Side-chain choices for a minibinder against ferredoxin:thioredoxin reductase

This site on ferredoxin:thioredoxin reductase mixes hydrophobic side chains with acidic groups and exposed backbone, spread over helices and loops. A binder has to cover the nonpolar surface while giving new partners to any polar groups it cuts off from water.

Target sequence: MDMETREGMKKYLKQVAEKNSWIIIRDQQTFDDLLDGLVDNKKSYGYQSCPCRLASGKRDLDRDLICPCDYAPPDIEEFDACYCNLFLSSSFYDRNLDFIVVPERRSVKIENAAIEYLDNEKNMK

Starting binder, 80 residues: MKEEIEENVRYLKKLARKAKTEEDLEEVLEVNKEFKEEIWRKYGKESLKLIKKGQKEFMAEMGKAKKRVKKRERLLKLNQ

The two are predicted to dock like this:
């Protein structure tokens, strides 16, 4: 599947959700925005970095953010949603939830280590 | 909502410019984390695009600050 396309990325996300017994956000506008962000990141960096966090552009520093991010399983278990609200617990809509503010599980120490690469034009491309 | 986000981004950029140590940078990142959570709680998913735009501006300033902080630390080690 070609994850530099919307269709290829969508297929990948459905496979991730199925494997983990998660569901994907049903709000079409939110899904389209997140999907476009993932495709853009895949095109820009070569990997589908979390669309709700800025990628440093260095794979080793962004490894924890590659969707599905390292934080998604514990966040979905604890809060019913990942940070982006892209992946949801299977009971999310049964509980009449809409948007969950998930606290940032990524430490500021990890984020700080990545910062030195953020002012490069490659992060803006 | 837009004006509130823009004002907070200006404040965060000011904090980044004042940072002198790695610990200062971590504190600015904690303030940014709290800012994002407050905006998401107040406005929900409507704020996501504006927050992402503001994050790009803020993190560009943090990149400049990081370079300045690392240069300062290197110079201090050379003068010990």
């Amino acid at each position: 599947m070609d994850m530099e396309t919307r269709e290829g990325m969508k297929k990948y996300l459905k496979q991730v959700a199925e494997k983990n017994s998660w569901i994907i956000i049903r709000d079409q506008q939110t899904f389209d925005d997140l999907l476009d962000g993932l495709v853009d990141n895949k095109k820009s960096y070569g990997y589908q970095s979390c669309p709700c966090r800025l990628a440093s552009g260095k794979r080793d520093l962004d490894r924890d953010l590659i969707c599905p991010c390292d934080y998604a399983p514990p966040d979905i278990e604890e809060f019913d949603a990942c940070y982006c609200n892209l992946f949801l617990s299977s009971s999310f809509y049964d509980r009449n939830l809409d948007f969950i503010v998930v606290p940032e599980r990524r430490s500021v120490k990890i984020e700080n280590a990545a910062i030195e690469y953020l002012d490069n034009e490659k992060n803006m491309k | 909502m837009k004006e509130e986000i823009e004002e907070n981004v200006r404040y965060l950029k000011k904090l980044a410019r004042k940072a002198k140590t790695e610990e200062d940078l971590e504190e600015v990142l904690e303030v940014n984390k709290e800012f994002k959570e407050e905006i998401w709680r107040k406005y929900g998913k409507e704020s996501l695009k504006l927050i992402k735009k503001g994050q790009k501006e803020f993190m560009a300033e943090m990149g400049k600050a990081k370079k300045r902080v690392k240069k300062r630390e290197r110079l201090l080690k050379l003068n010990q």

The binder meets the target with its second and third helices. Each trial adds mutations to the template, meaning the best design so far. All structures and outcomes here come from computational prediction, not from measurement.

Trial 1. The binder with Leu25Thr/Lys49Thr is predicted to bind far less avidly than the starting template. In the template, Leu25 only grazes target Asn112, while Lys49 forms a salt bridge with target Asp33. The variant cannot be placed reliably, so its contacts are unknown. Losing the charge pair may matter, as may putting two β-branched residues into helices.

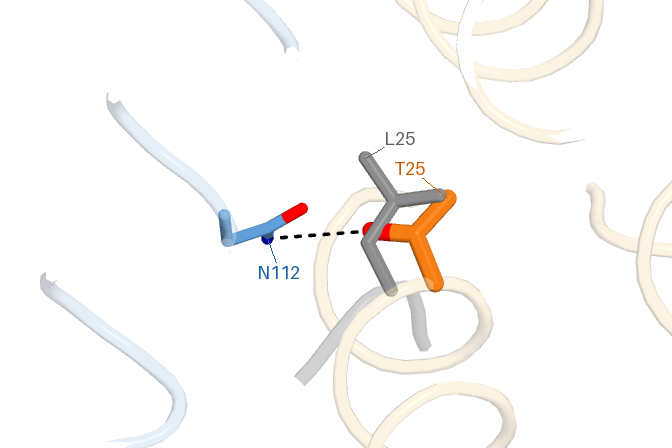
Leu25Thr near target Asn112, with the old side chain in gray, the new one in orange and the target in blue. These views use one predicted model apiece and draw its polar contacts as dashes; a bond that most other predictions lack is treated as absent in the text.

Trial 2. Relative to the template, Glu22Tyr/Trp40Ile/Lys56Trp/Lys70Tyr is computed to strongly disfavor complex formation. All four original residues touch the target: Glu22 hydrogen-bonds to its Asn112, Trp40 rests on its Tyr83 and Val101, Lys56 meets its Leu54, and Lys70 pairs with its Glu116. No dependable binding geometry emerges for the variant, and no single mutation can be blamed.

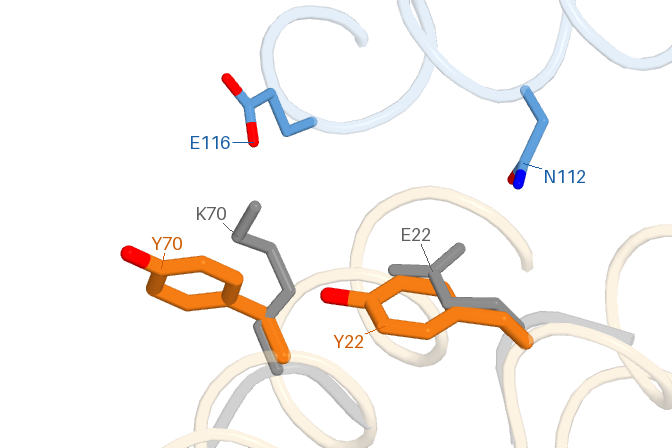
Glu22Tyr and Lys70Tyr laid onto the template's pose, beside target Asn112 and Glu116.

Trial 3. Trp40Met/Met59Lys is expected to leave the binder much less able to bind. Trp40 covers target Tyr83 and Val101, and Met59 lies against target Leu54, Glu111 and Leu118. The variant docks differently, and neither replacement keeps a lasting contact. Removing a broad ring while adding charge near leucines plausibly undermines two hydrophobic patches.

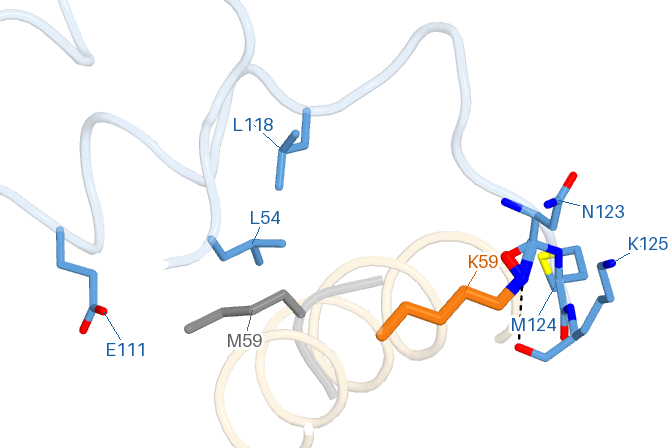
Met59Lys, shown with target residues including Leu54, Glu111 and Leu118.

Trial 4. If the binder acquires Gly54Ala/Gly63Lys, the complex is predicted to be more stable. Gly63 scarcely reaches the target, whereas Lys63 lies against target Leu118 and hydrogen-bonds to its backbone. Ala54 makes no consistent contact, but replacing either glycine may steady helix 3. The gain comes despite lost contacts between binder Glu37 and target Pro103 and a lost salt bridge between binder Lys67 and target Asp119. This variant becomes the template.

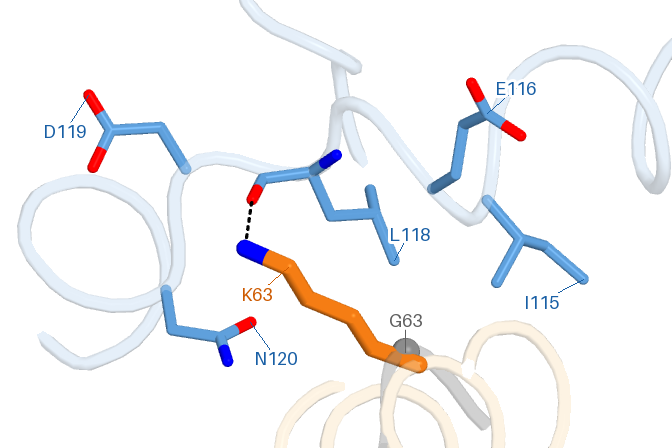
Gly63Lys beside target Ile115, Leu118 and Asp119.

Trial 5. With Lys45Arg/Lys66Arg, the binder is expected to bind far less avidly than the template. Arg45 loses the salt bridges that lysine makes with target Asp27 and Asp98. Arg66 gains one with target Glu116 but drops the hydrogen bond to the backbone of target Asn112. Binder Lys36 also loses its bond to target Tyr83. Conserving charge does not guarantee conserving geometry.

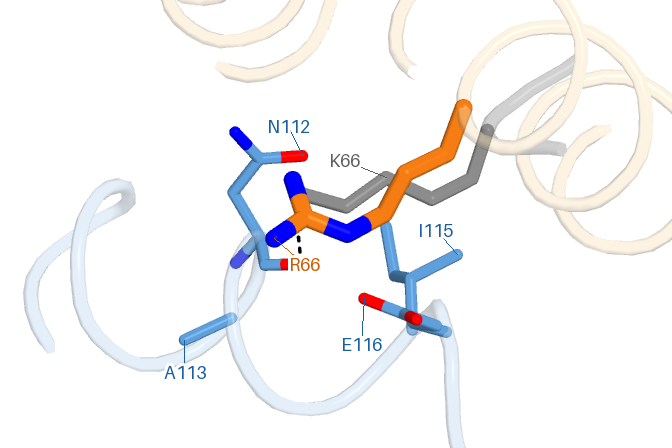
Lys66Arg among target Asn112, Ile115 and Glu116.

Trial 6. In the prediction, Lys49Ile/Lys66Leu seems to disfavor complex formation sharply. Neither hydrocarbon side chain can reproduce the polar contacts of the lysines, namely the Lys49 salt bridge to target Asp33 and the Lys66 hydrogen bonds to target Asn112. That is a likely cause, although the variant's placement is too uncertain to inspect.

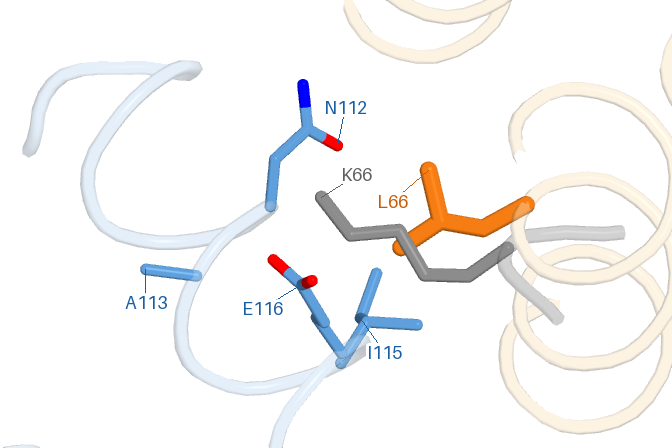
Lys66Leu, shown with target Asn112, Ala113, Ile115 and Glu116.

Trial 7. Glu26Asp/Lys33His/Phe35Leu/Gln55Leu is predicted to leave the binder better able to bind. Asp26 keeps the salt bridge with target Lys109 and adds a hydrogen bond to target Asn112, while His33 gains one to target Glu111. Leu55 extends the packing from target Leu54 to Arg53, and position 35 stays out of contact. Binder Lys52 and Lys56 also pair with target Asp40. The credit cannot be divided, and all four mutations enter the template.

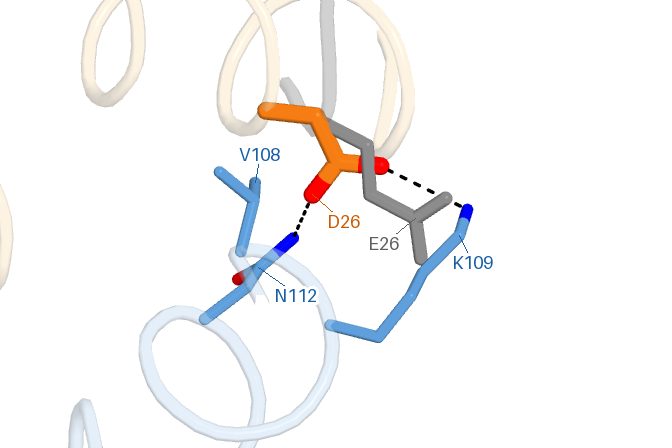
Glu26Asp beside target Val108, Lys109 and Asn112.

Trial 8. Given Leu48Glu/Lys56Ala, the modelled complex is much less stable. Leu48 sits against target Asp33, Leu34 and Cys52, and Lys56 pairs with target Asp40. Both positions disengage as the binder adopts another orientation. A carboxylate probably suits that partly nonpolar, partly acidic patch poorly, and alanine cannot form a salt bridge.

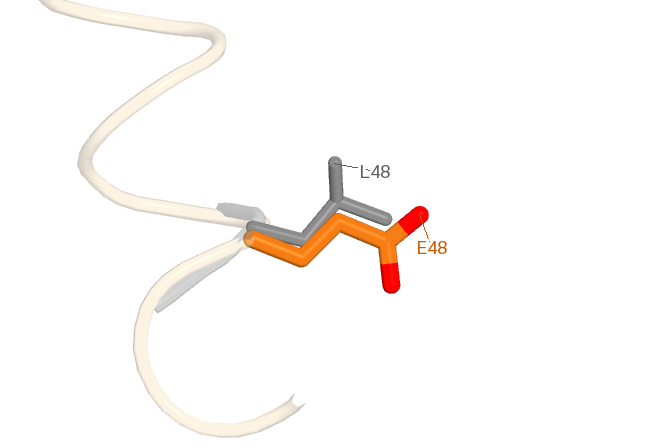
Leu48Glu with the old binder laid onto the new pose, where no target residue is near enough to draw.

Trial 9. The binder with Lys52Phe/Lys71Glu is predicted to bind more avidly than the template. Phe52 gives up lysine's polar bonds to target Asp40 and Asn41, but covers target Leu34 and Cys52 as well as Gly37 and Pro51. Binder Lys56 switches from target Asp40 to hydrogen bonds with Asn41 and Tyr45. Since position 71 has no regular target contact, the ring's packing is the likelier cause. Both mutations are carried forward.

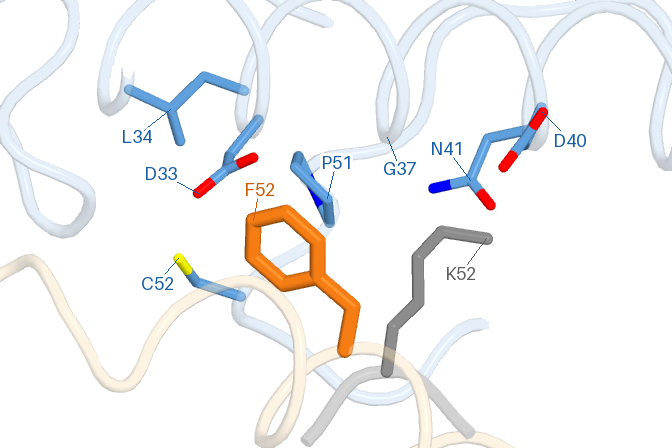
Lys52Phe among target Leu34, Gly37, Asp40, Asn41, Pro51 and Cys52.

Trial 10. Relative to the template, Glu37Met/Phe52His/Lys66Gln/Lys70Phe is computed to greatly disfavor complex formation. His52 gains hydrogen bonds but leaves target Leu34 and Cys52, and Gln66 no longer bonds to target Asn112. Met37 stays on target Val101, while position 70 moves from target Tyr117 to Asp119. The binder shifts, and its Glu22 also releases target Asn112. The new polar bonds apparently do not repay these losses.

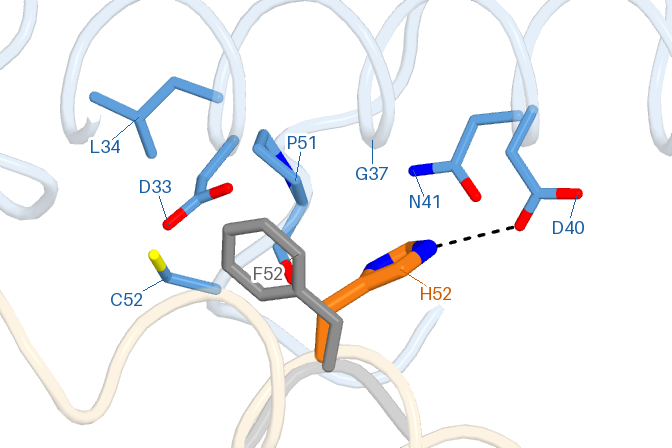
Phe52His, shown with target Leu34, Gly37, Asp40, Pro51 and Cys52.

Trial 11. Lys36Met/Lys66Leu is expected to leave the binder far less able to bind. Lys36 hydrogen-bonds to target Tyr83 and the Cys52 backbone, residues that methionine merely brushes. Leu66 still touches target Ile115 but cannot bond to target Asn112. This suggests that the amino group matters at one or both positions.

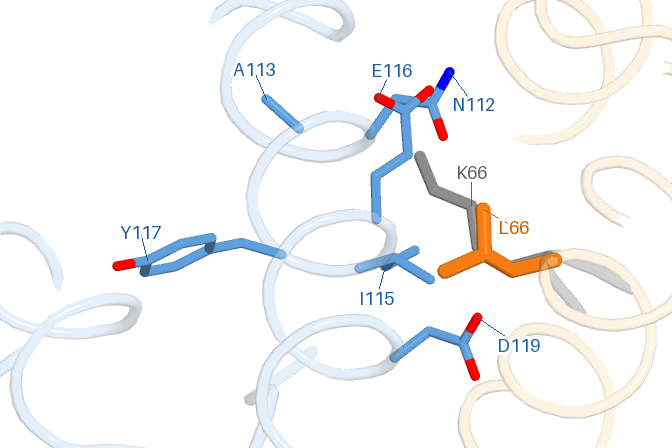
Lys66Leu near target Asn112, Ile115, Glu116 and Tyr117.

Trial 12. Assuming the binder acquires His33Arg/Glu37Arg, the complex is predicted to be about as stable as before. Arg33 forms a salt bridge with target Glu111 and bonds to the backbone of target Arg106 and Ser107. Position 37 stays on target Val101 despite the charge reversal. Elsewhere, binder Lys45 gains a salt bridge and binder Lys56 loses a hydrogen bond. A richer network need not bring a net gain, and the template is unchanged.

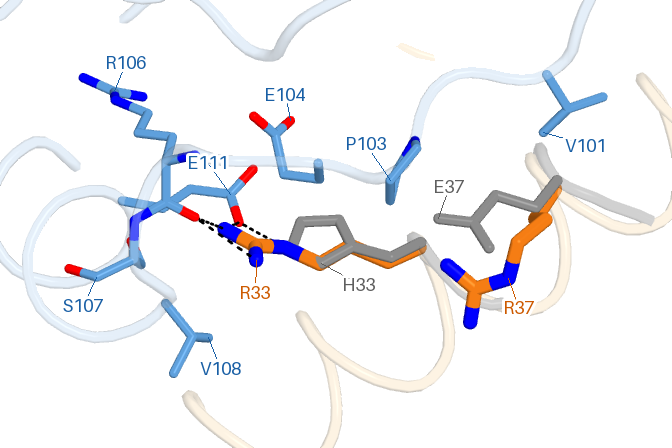
His33Arg and Glu37Arg along target Val101, Glu104, Arg106, Ser107 and Glu111.

Trial 13. The binder with Asp26Thr/Trp40Phe is expected to bind about as avidly as the template. Thr26 keeps the hydrogen bond to target Asn112 without the salt bridge to Lys109. Phe40 keeps target Phe99 and Val101 but gives up Cys52 and Tyr83. A small hydrogen-bonding residue and a smaller aromatic ring appear sufficient together. The template is retained.

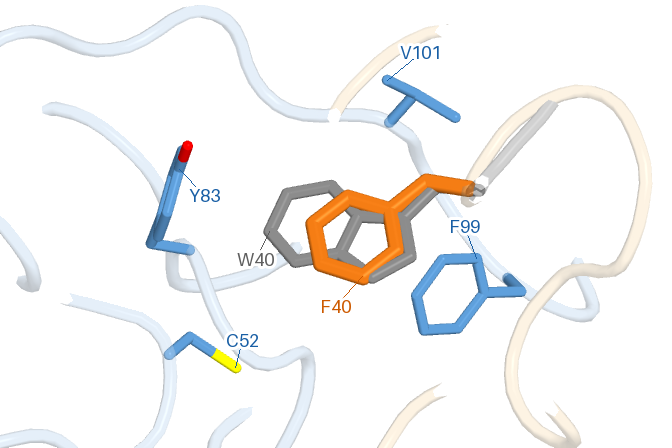
Trp40Phe beside target Cys52, Tyr83, Phe99 and Val101.

Trial 14. As modelled, Lys36Leu/Leu55Arg/Phe58Trp/Lys66Tyr seems to disfavor complex formation heavily. Leu36 loses the hydrogen bonds to target Cys52 and Tyr83, Tyr66 loses those to target Asn112, and Trp58 leaves target Leu54. Arg55 picks up a bond to the backbone of target Cys52, which apparently falls short of compensating.

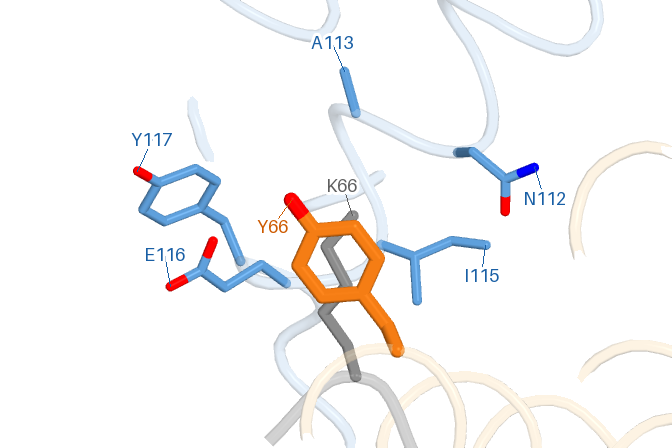
Lys66Tyr among target Asn112, Ile115, Glu116 and Tyr117.

Trial 15. His33Lys/Lys45Arg/Phe52Asn/Lys63Ser is predicted to leave the binder much less able to bind. Lys33 lacks the hydrogen bond to target Glu111, Asn52 uncovers target Leu34 and Gly37, and Ser63 loses the bond to the backbone of target Ser56. Here Arg45 does pair with target Asp27 and Asp98, unlike in trial 5, so broken salt bridges at this position cannot explain both results.

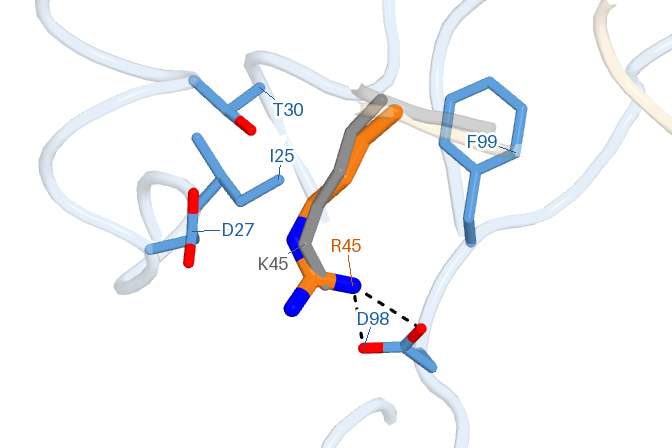
Lys45Arg near target Asp27, Thr30, Asp98 and Phe99.

Trial 16. If the binder takes on Asp26His/Lys45Trp, the computed complex is less stable. His26 still hydrogen-bonds to target Asn112, and Trp45 still lies against target Thr30 and Phe99, but the salt bridges to target Lys109 and Asp98 disappear. Trial 13 tolerates losing the former, which points tentatively to position 45.

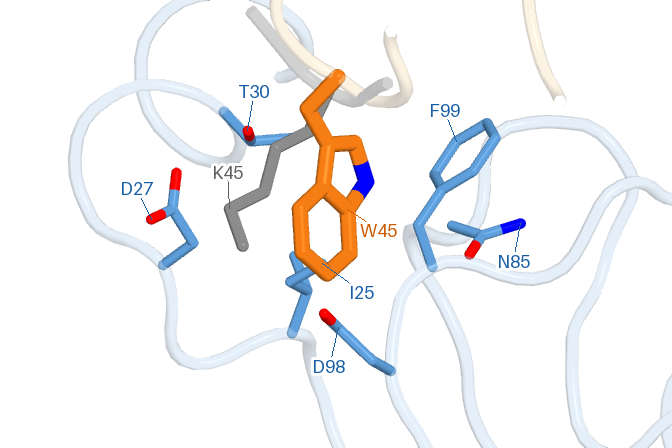
Lys45Trp, shown with target Thr30, Asn85, Asp98 and Phe99.

Trial 17. The binder with Phe52Met/Lys67Asn is predicted to bind about as avidly as the template. Met52 keeps target Leu34 and Pro51 covered, exchanging contact with Gly37 and Cys52 for Asp33. Asn67 loses touch with target Tyr117. Position 52 therefore seems to call for hydrophobic bulk more than for a ring specifically. The template stays.

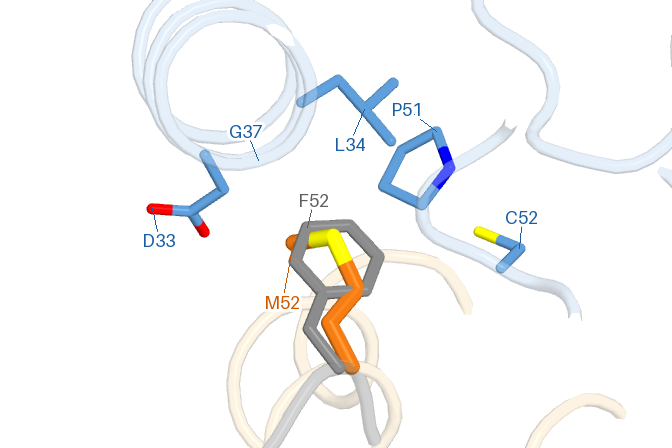
Phe52Met among target Asp33, Leu34, Gly37, Pro51 and Cys52.

The best design of the series is the trial 9 variant, which carries Glu26Asp/Lys33His/Phe35Leu/Lys52Phe/Gly54Ala/Gln55Leu/Gly63Lys/Lys71Glu. Its interface is modelled with confidence, and its predicted binding is far better than that of the start.

Final sequence: MKEEIEENVRYLKKLARKAKTEEDLDEVLEVNHELKEEIWRKYGKESLKLIFKALKEFMAEMKKAKKRVKERERLLKLNQ

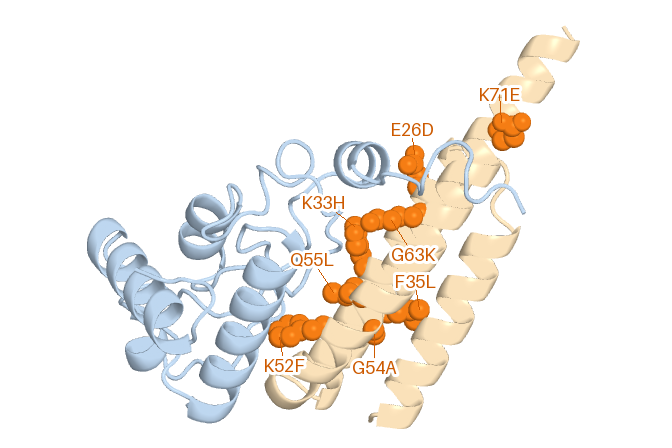
The final complex, with the target in pale blue, the binder in pale orange and side chains that differ from the start as orange spheres.

For this target, the predictions favor hydrophobic packing supported by well-placed polar groups. Binder position 52 suits phenylalanine or methionine against target Leu34 and Pro51, and position 40 suits an aromatic ring against target Phe99 and Val101. Binder Leu48 adjoins these patches, while binder Leu55, Phe58 and Met59 cover target Leu54.

The favored designs keep lysine at binder positions 36, 45, 63 and 66, reaching target Cys52 and Tyr83, Asp98, the Ser56 backbone and Asn112, respectively. They also have a short hydrogen-bonding residue at position 26, histidine or arginine at 33, and helix-friendly replacements for glycine at 54 and 63. Positions 37 and 67 appear more permissive.

The predictions argue against charge at binder positions 48 and 59, polar side chains at 52, and replacement of Lys36, Lys45 or Lys66, even by arginine at the latter two. Because every trial combines mutations, each of these preferences remains an inference.